# Mutating a nanobody against ApaG

The target was the Co2+/Mg2+ efflux protein ApaG from Bacteroidota.

Target sequence: MITAITEGIKISVESHYKSEYSRIDGSTYYFDYRISIENRNPFTVQLMRRDWFIYDSLDAPKYVSGEGVVGQQPILEPGEIYTYSSGCELSSEIGYMTGHYTFQVTASGKEFPVMIPRFELILPAKLN

Starting nanobody, numbered sequentially rather than by an antibody scheme: QVQLVESGGGLAQAGGSLRLSCAASGRTIRGLPTAWFRQPPGKEREFVAAGRWALDTTYYADSVKGRFTISRDNAKNTVYLQMNSLKPEDTAVYYCAATRGSDGLEVGDFDYWGQGTQVTVSS

The two are predicted to dock like this:
């Protein structure tokens, strides 16, 4: 589990290789990940947008941006935690994801970036 | 590379049902997230439903919740959209899509697309 805190927002990431959804002979390597977002501020925030960078050692890098996550723009009151899961398929056994969310302070409308810590997408056999 | 081909579109009466199919070829869909989008006449392509099969999770646009169901058949390498209680506003070209990964359900989050199938719902 990888964790980072930006502007009072704690991001925690767990990722797992999913062998049952991967095909080595077809060079398709699937990973899921679970992200937890905790608002440690005394004010309410809303997740507005996401920006991802996806590195795949055998493919071009991919940049993904859009509104919210998994079709939602969660509002987090002080102390609230929001958790979601998603996945990423690589053409290689080695890659990583990183990026940021854009949050908004609901009372003022002020936006601020929150870093998503880099997490590795690597087959367990490659981890020594 | 995966190739996606939709079928099952056509004419339906309001209140009726249709089932769309999306056959994949070139590779098997396993945990590869898949989705249905639609483009109503004169409008932009919009999200309808998605499945993240490796997470056993499905997502629906508010306008279709309770009426549409996304599913898949691994043996046939096919994704379905069951459309019940059809309304005239469901009239659109329906597209099947798949992605290698993202958190999102927007057009830009999907890597592979079919050519679409027309669904027309009369009042």
């Amino acid at each position: 589990m990888i964790t980072a805190i930006t502007e009072g927002i704690k991001i925690s990431v767990e990722s797992h290789y999913k062998s049952e959804y991967s095909r080595i002979d077809g060079s398709t390597y699937y990973f899921d990940y679970r992200i937890s977002i905790e608002n440690r501020n005394p004010f309410t925030v809303q997740l507005m947008r996401r920006d991802w960078f996806i590195y795949d050692s055998l493919d071009a890098p991919k940049y993904v941006s859009g509104e919210g996550v998994v079709g939602q723009q969660p509002i987090l009151e002080p102390g609230e935690i929001y958790t979601y899961s998603s996945g990423c398929e690589l053409s290689s056994e080695i890659g990583y994801m990183t990026g940021h969310y854009t949050f908004q302070v609901t009372a003022s409308g002020k936006e601020f970036p929150v870093m998503i810590p880099r997490f590795e997408l690597i087959l367990p056999a490659k981890l020594n | 590379q995966v190739q996606l081909v939709e079928s099952g579109g056509g004419l339906a009466q309001a209140g009726g049902s249709l089932r769309l199919s999306c056959a994949a070829s070139g590779r098997t869909i396993r945990g590869l997230p898949t989705a249905w989008f639609r483009q109503p006449p004169g409008k932009e392509r919009e999200f309808v439903a998605a499945g993240r099969w490796a997470l056993d999770t499905t997502y629906y646009a508010d306008s279709v919740k309770g009426r549409f169901t996304i599913s898949r058949d691994n043996a046939k390498n096919t994704v379905y959209l069951q459309m019940n209680s059809l309304k005239p506003e469901d009239t659109a070209v329906y597209y099947c899509a798949a992605t290698r990964g993202s958190d999102g359900l927007e057009v830009g989050d999907f890597d592979y697309w079919g050519q679409g199938t027309q669904v027309t719902v009369s009042s």

All structures and binding outcomes here were computed, and none was tested by experiment.

## Contacts across the three CDRs

The first trial, Arg30→Leu in CDR1, left predicted binding unchanged. Leucine lay against target Tyr21 as arginine had, and also reached target Arg23, suggesting that this contact needed no positive charge. The starting design remained the running best.

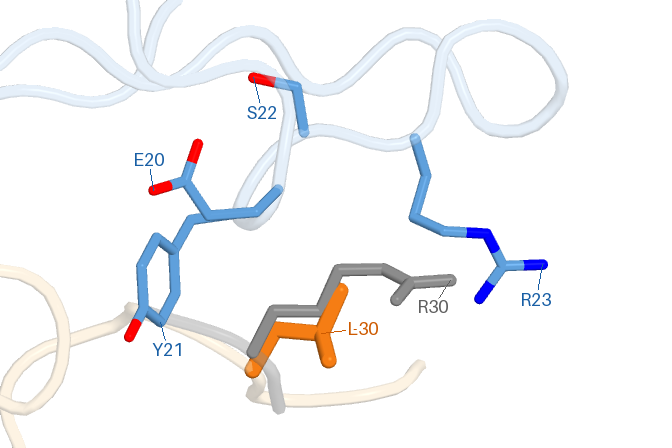
Arg30→Leu near target Tyr21 and Arg23, with the old side chain gray, the new one orange and target residues blue. Throughout, dashed lines are the polar contacts of just the one model drawn; the text goes by what most predictions agree on, which may be fewer bonds.

Thr99→Asp, Ser102→Arg and Asp111→Ser, all in CDR3, together ranked lower. Arg102 packed against target Ile54 and Val64, but its position lost a backbone hydrogen bond to target Ser86. Asp99 made no lasting contact, and Ser111 gave up a salt bridge to target Lys62. Either lost bond could have contributed.

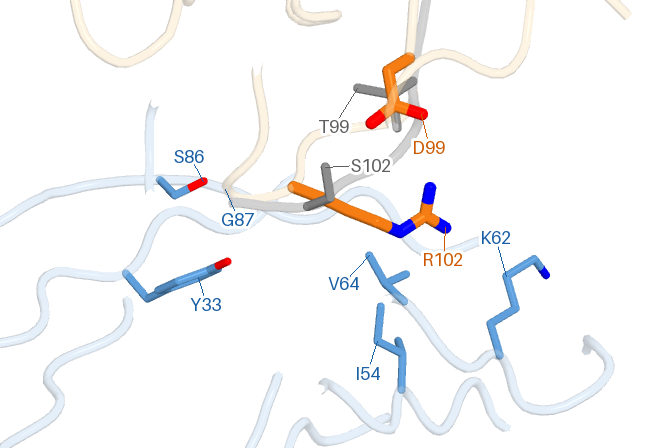
Ser102→Arg and Thr99→Asp with target Ile54, Lys62, Val64 and Ser86.

With Leu55→His in CDR2, the design ranked about level, and leucine stayed. Histidine covered the same target strand residues, Asp32, Ser85 and Ser86, adding a hydrogen bond to the Ser86 backbone. That bond may only have repaid the cost of stripping water from a polar ring.

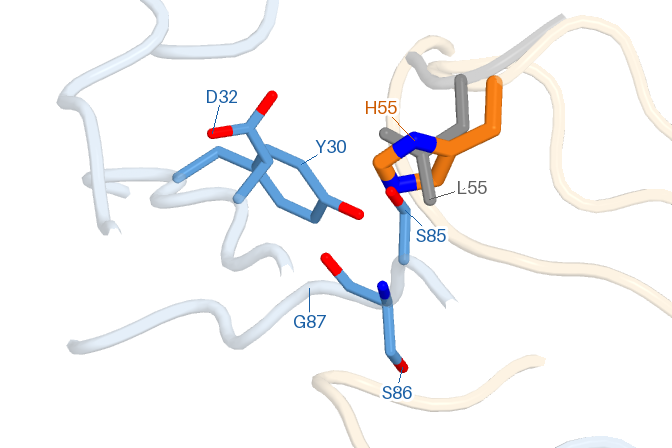
Leu55→His with target Asp32, Ser85 and Ser86.

Combining Pro33→Ile, Thr57→Ile and Glu106→Leu, one in each CDR, was predicted to impair binding severely. Neither isoleucine made much contact, and Leu106 could not reproduce glutamate's hydrogen bond to the backbone of target Glu67. The nanobody shifted, taking its Leu55 off target Ser85 and Ser86, though no single mutation could be blamed.

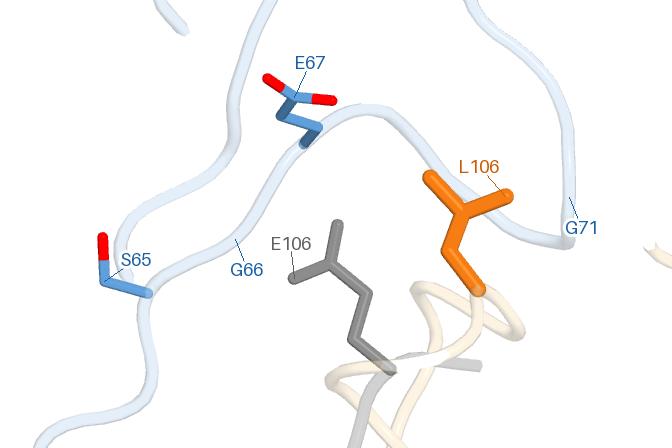
Glu106→Leu with target Gly66, Glu67 and Gly71.

Arg100→Leu in CDR3 came out far behind in the prediction. Arginine had formed salt bridges with target Asp59 and Glu89, paired backbones with Glu89, and hydrogen-bonded to target Ser91 and the Leu90 backbone. With leucine, the nanobody could not be placed reliably, probably because this acidic patch needed a long, positively charged hydrogen-bond donor.

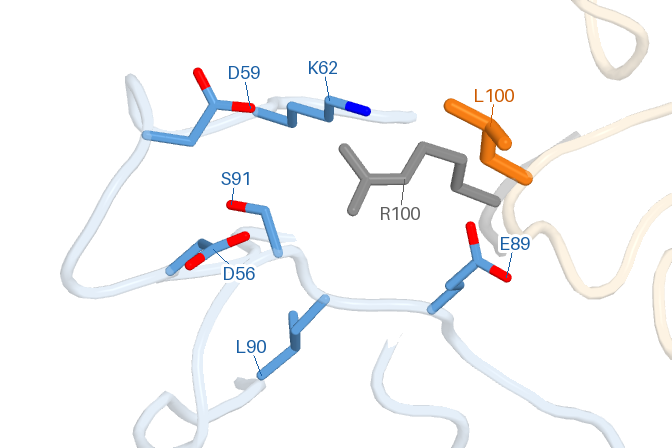
Arg100→Leu with target Asp59, Glu89, Leu90 and Ser91.

## Around target Tyr21 and Tyr30

Arg52→Asn in CDR2 was predicted to improve binding and gave a new running best. Arginine's hydrogen bond to target Ser86 was replaced by one from asparagine to target Tyr30. A short, neutral amide may have suited this spot because it has less flexibility to lose on binding.

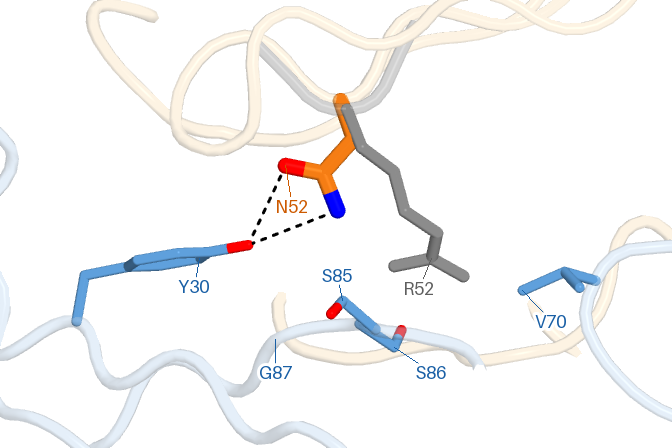
Arg52→Asn with target Tyr30 and Ser86.

Repeated on this background, Arg30→Leu made no appreciable difference to predicted binding and was not kept. It preserved packing on target Tyr21 and removed a positive charge close to target Arg23. However, binder Asn52 lost its new hydrogen bond, perhaps cancelling the benefit.

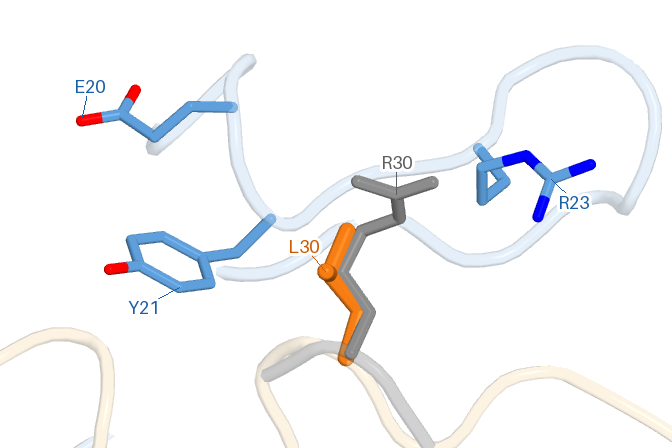
Arg30→Leu with target Glu20, Tyr21 and Arg23.

## The target's strands and their surroundings

Asp103→Tyr in CDR3 sharply reduced predicted binding. Aspartate had made a salt bridge with target Arg50, hydrogen bonds to target Trp52 and Tyr84, and a backbone pairing with target Val70. The variant had no dependable binding orientation, suggesting that a bulky, neutral ring could not replace a small carboxylate among these donors.

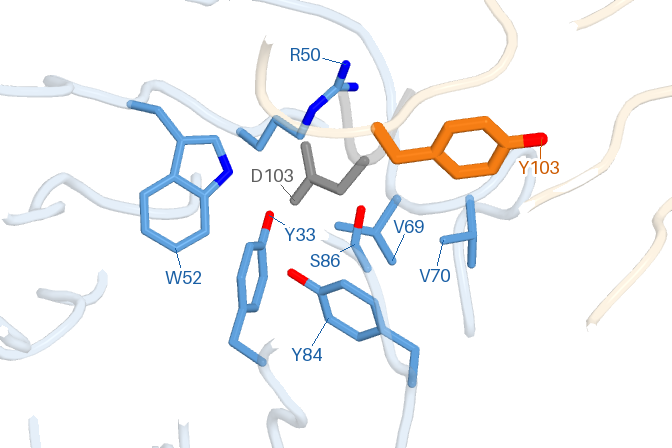
Asp103→Tyr with target Arg50, Trp52, Val70 and Tyr84.

Asp56→Gly and Thr57→Ile in CDR2, with Ser102→Ala in CDR3, ranked higher, and all three were carried forward. Positions 56 and 57 had no persistent target contact before or after. The backbone at 102 switched its hydrogen bond from target Ser86 to Arg50, and binder Gly101 gained one to target Lys62. Binder Asp103 engaged target Tyr33 while losing its salt bridge. CDR3 appeared to have settled differently, but the responsible mutation was not isolated.

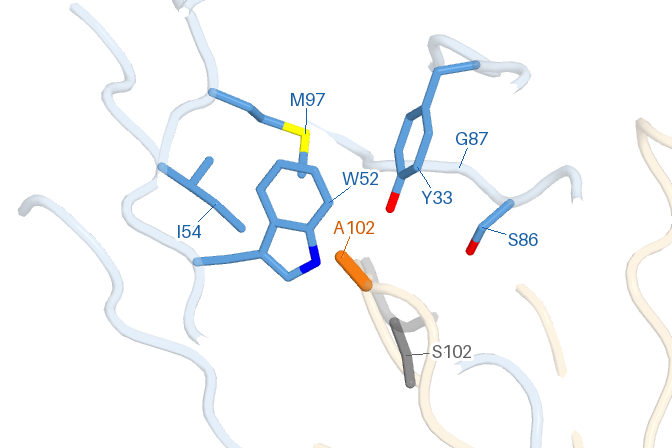
Ser102→Ala with target Tyr33, Trp52, Ser86 and Gly87.

The design with Gly31→Asn in CDR1 and Gly104→Ser and Asp111→Asn in CDR3 was predicted to bind far worse. No reliable complex emerged. Gly31 had grazed target Tyr21 and Tyr30, and Gly104 target Arg50, so added side chains may have crowded the interface or strained the loops. Asn111 also lacked the charge that had paired with target Lys62.

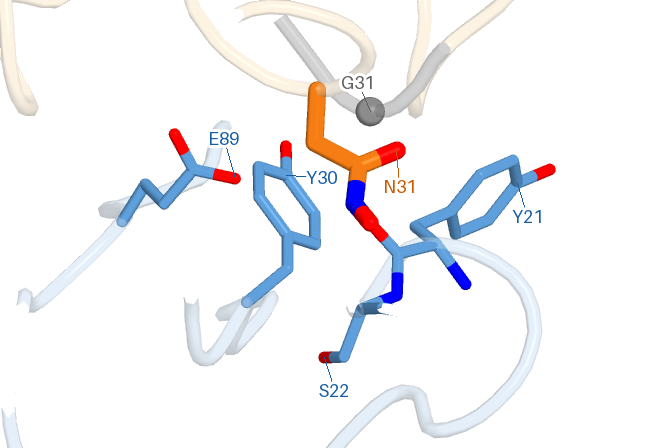
Gly31→Asn with target Tyr21 and Tyr30.

Arg100→Leu, Asp103→Ala and Leu105→Asn in CDR3 together ranked far lower and gave no convincing placement. They removed the charged groups at the centre of two polar networks and put an amide where leucine had rested on target Val70 and Gly71. Arg100→Leu alone had already done similar damage, so the cost of the other two was unclear.

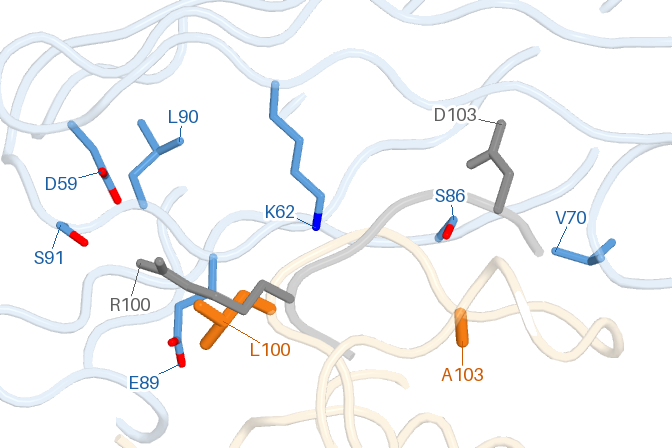
Asp103→Ala and Arg100→Leu laid onto the earlier design's pose, with target Asp59, Val70, Ser86 and Glu89.

## CDR1 and the target's Tyr21–Arg23 loop

Three aromatic mutations in CDR1, Arg30→Tyr, Gly31→Phe and Pro33→Phe, were predicted to impair binding greatly. The new tyrosine leaned on target Arg23 instead of Tyr21, while both phenylalanines only brushed the target. Binder Arg27 and Arg100 each lost a salt bridge to target Glu89, so the extra bulk seemed to disturb more than it supplied.

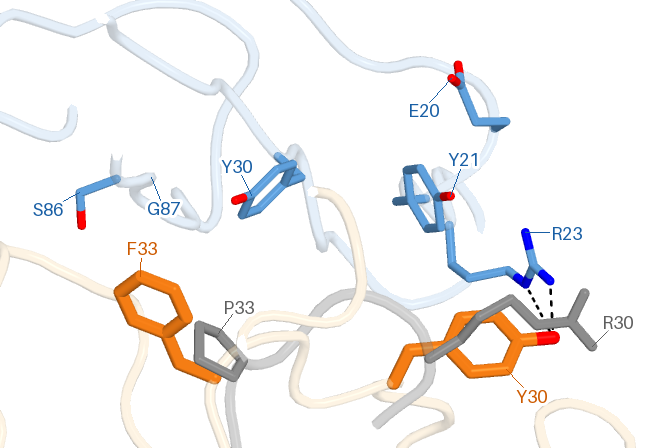
Arg30→Tyr and Pro33→Phe with target Tyr21, Arg23, Ser86 and Gly87.

Arg27→Lys and Arg30→Lys in CDR1, combined with Asp111→Ser in CDR3, fell far behind the running best, without a trustworthy predicted complex. Lysine kept the charge, but at 27 it may not have matched arginine's geometry against target Glu89. Ser111 could not form the salt bridge to target Lys62, another plausible cause.

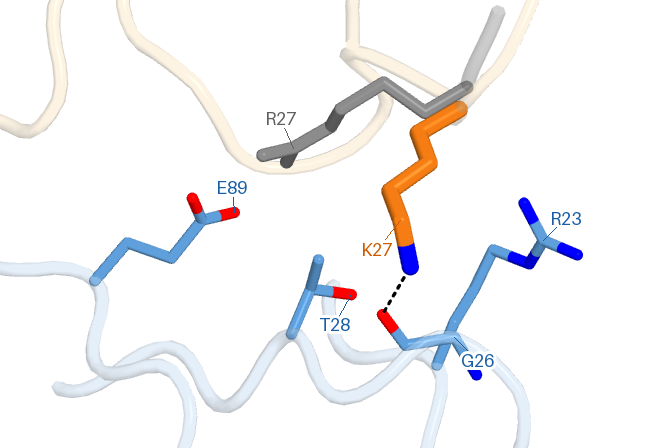
Arg27→Lys with target Arg23, Thr28 and Glu89.

After Arg30→Glu, Asn52→Ser and Gly101→Lys, one per CDR, predicted binding was much reduced. Glu30 did form a salt bridge with target Arg23, but Ser52 lost the hydrogen bond to target Tyr30. Lys101 touched target Val64, while neighbouring Arg100 lost bonds to target Asp59, Ser91 and the Glu89 backbone. Those losses probably outweighed the new charge pair.

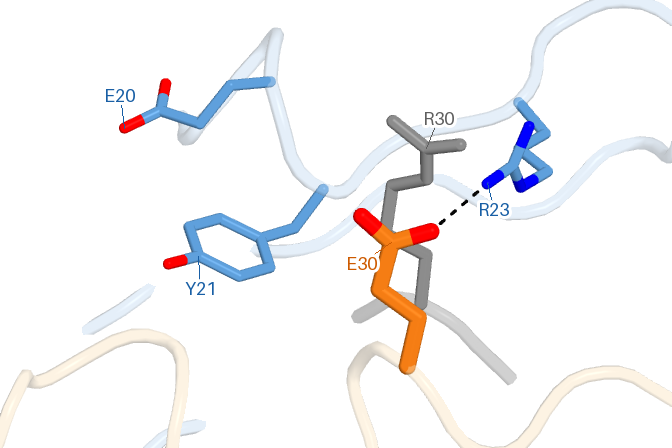
Arg30→Glu with target Glu20, Tyr21 and Arg23.

Arg30→Leu, Pro33→Val and Thr34→Val in CDR1 came out ahead in the prediction and became the running best. Leu30 stayed against target Tyr21 without placing a like charge beside Arg23, and neither valine held a target contact. Binder Arg100 gained packing and a hydrogen bond with target Leu90, and binder Ala102 met target Val64. Since Arg30→Leu alone had been neutral on two earlier backgrounds, the valines may have helped indirectly, by adjusting how the loops sat.

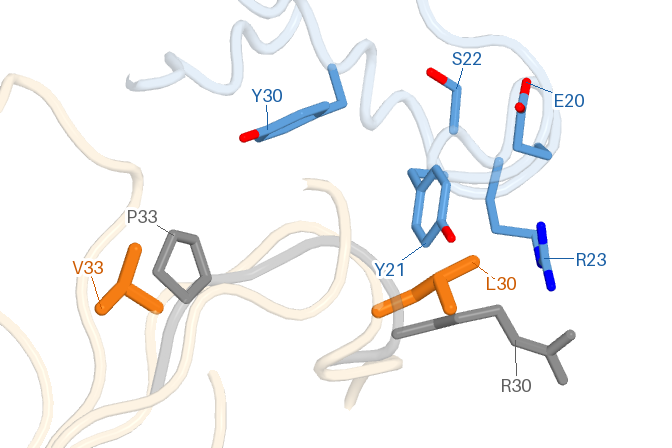
Arg30→Leu and Pro33→Val with target Tyr21, Arg23 and Tyr30.

## CDR3 beside target Glu67

Glu106→Arg in CDR3 was predicted to bind worse and was dropped. Glutamate had hydrogen-bonded to the backbone of target Glu67 despite their like charges, whereas arginine formed a salt bridge with that residue. Meanwhile, binder Arg100 lost its salt bridge to target Asp59 and its backbone pairing with Glu89, and binder Tyr59 left target Val70. The local attraction apparently cost more elsewhere.

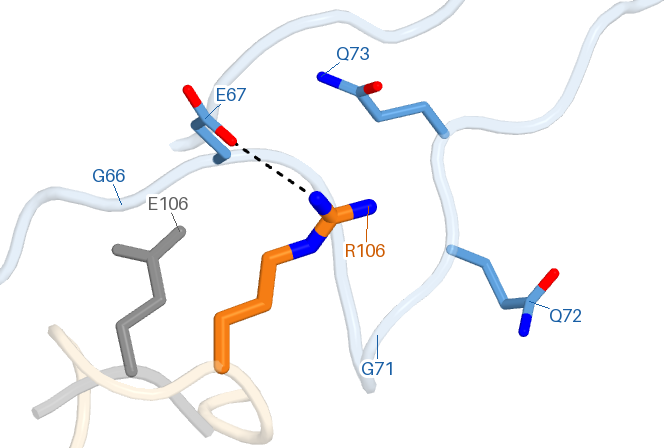
Glu106→Arg with target Gly66, Glu67 and Gly71.

## The whole interface

The best design carried Arg30→Leu, Pro33→Val, Thr34→Val, Arg52→Asn, Asp56→Gly, Thr57→Ile and Ser102→Ala. It was predicted to bind far better than the start, with a confidently modelled interface.

Final sequence: QVQLVESGGGLAQAGGSLRLSCAASGRTILGLVVAWFRQPPGKEREFVAAGNWALGITYYADSVKGRFTISRDNAKNTVYLQMNSLKPEDTAVYYCAATRGADGLEVGDFDYWGQGTQVTVSS

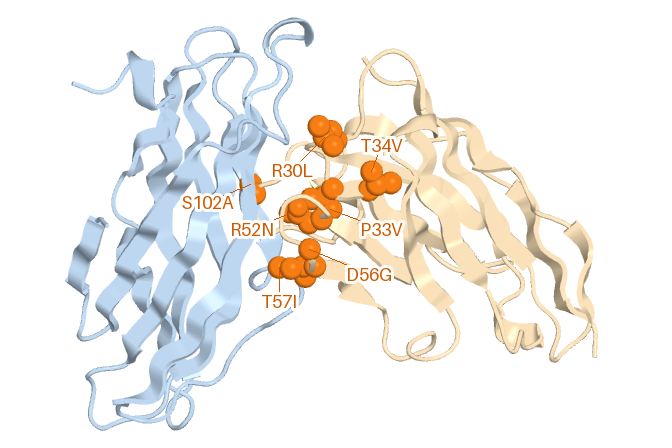
The final complex, with the target pale blue, the nanobody pale orange and side chains that differ from the start as orange spheres.

Above all, the predictions favored two charged CDR3 anchors: Arg100 at the target's acidic Asp59 and Glu89, and the small Asp103 among target Tyr33, Arg50, Trp52, Tyr84 and Ser86. Around them, binder Arg27, Asp109 and Asp111 paired with target Glu89, Arg50 and Lys62, respectively. Every variant lacking Asp111 ranked lower, though it was never changed alone.

Elsewhere, they favored a short amide at binder position 52, facing target Tyr30, and glutamate over arginine at 106. Modest hydrophobic side chains supplied packing: Leu30 and Ala54 on target Tyr21, Leu55 on target Ser85 and Ser86, Ala102 on target Val64, and Leu105 on target Val70. Positions 30 and 55 tolerated alternatives.

The predictions disfavored losing either anchor, as well as combinations that filled CDR1 with aromatic rings or replaced binder Gly31, Gly101 or Gly104. New salt bridges did not compensate when the Arg100 network came loose.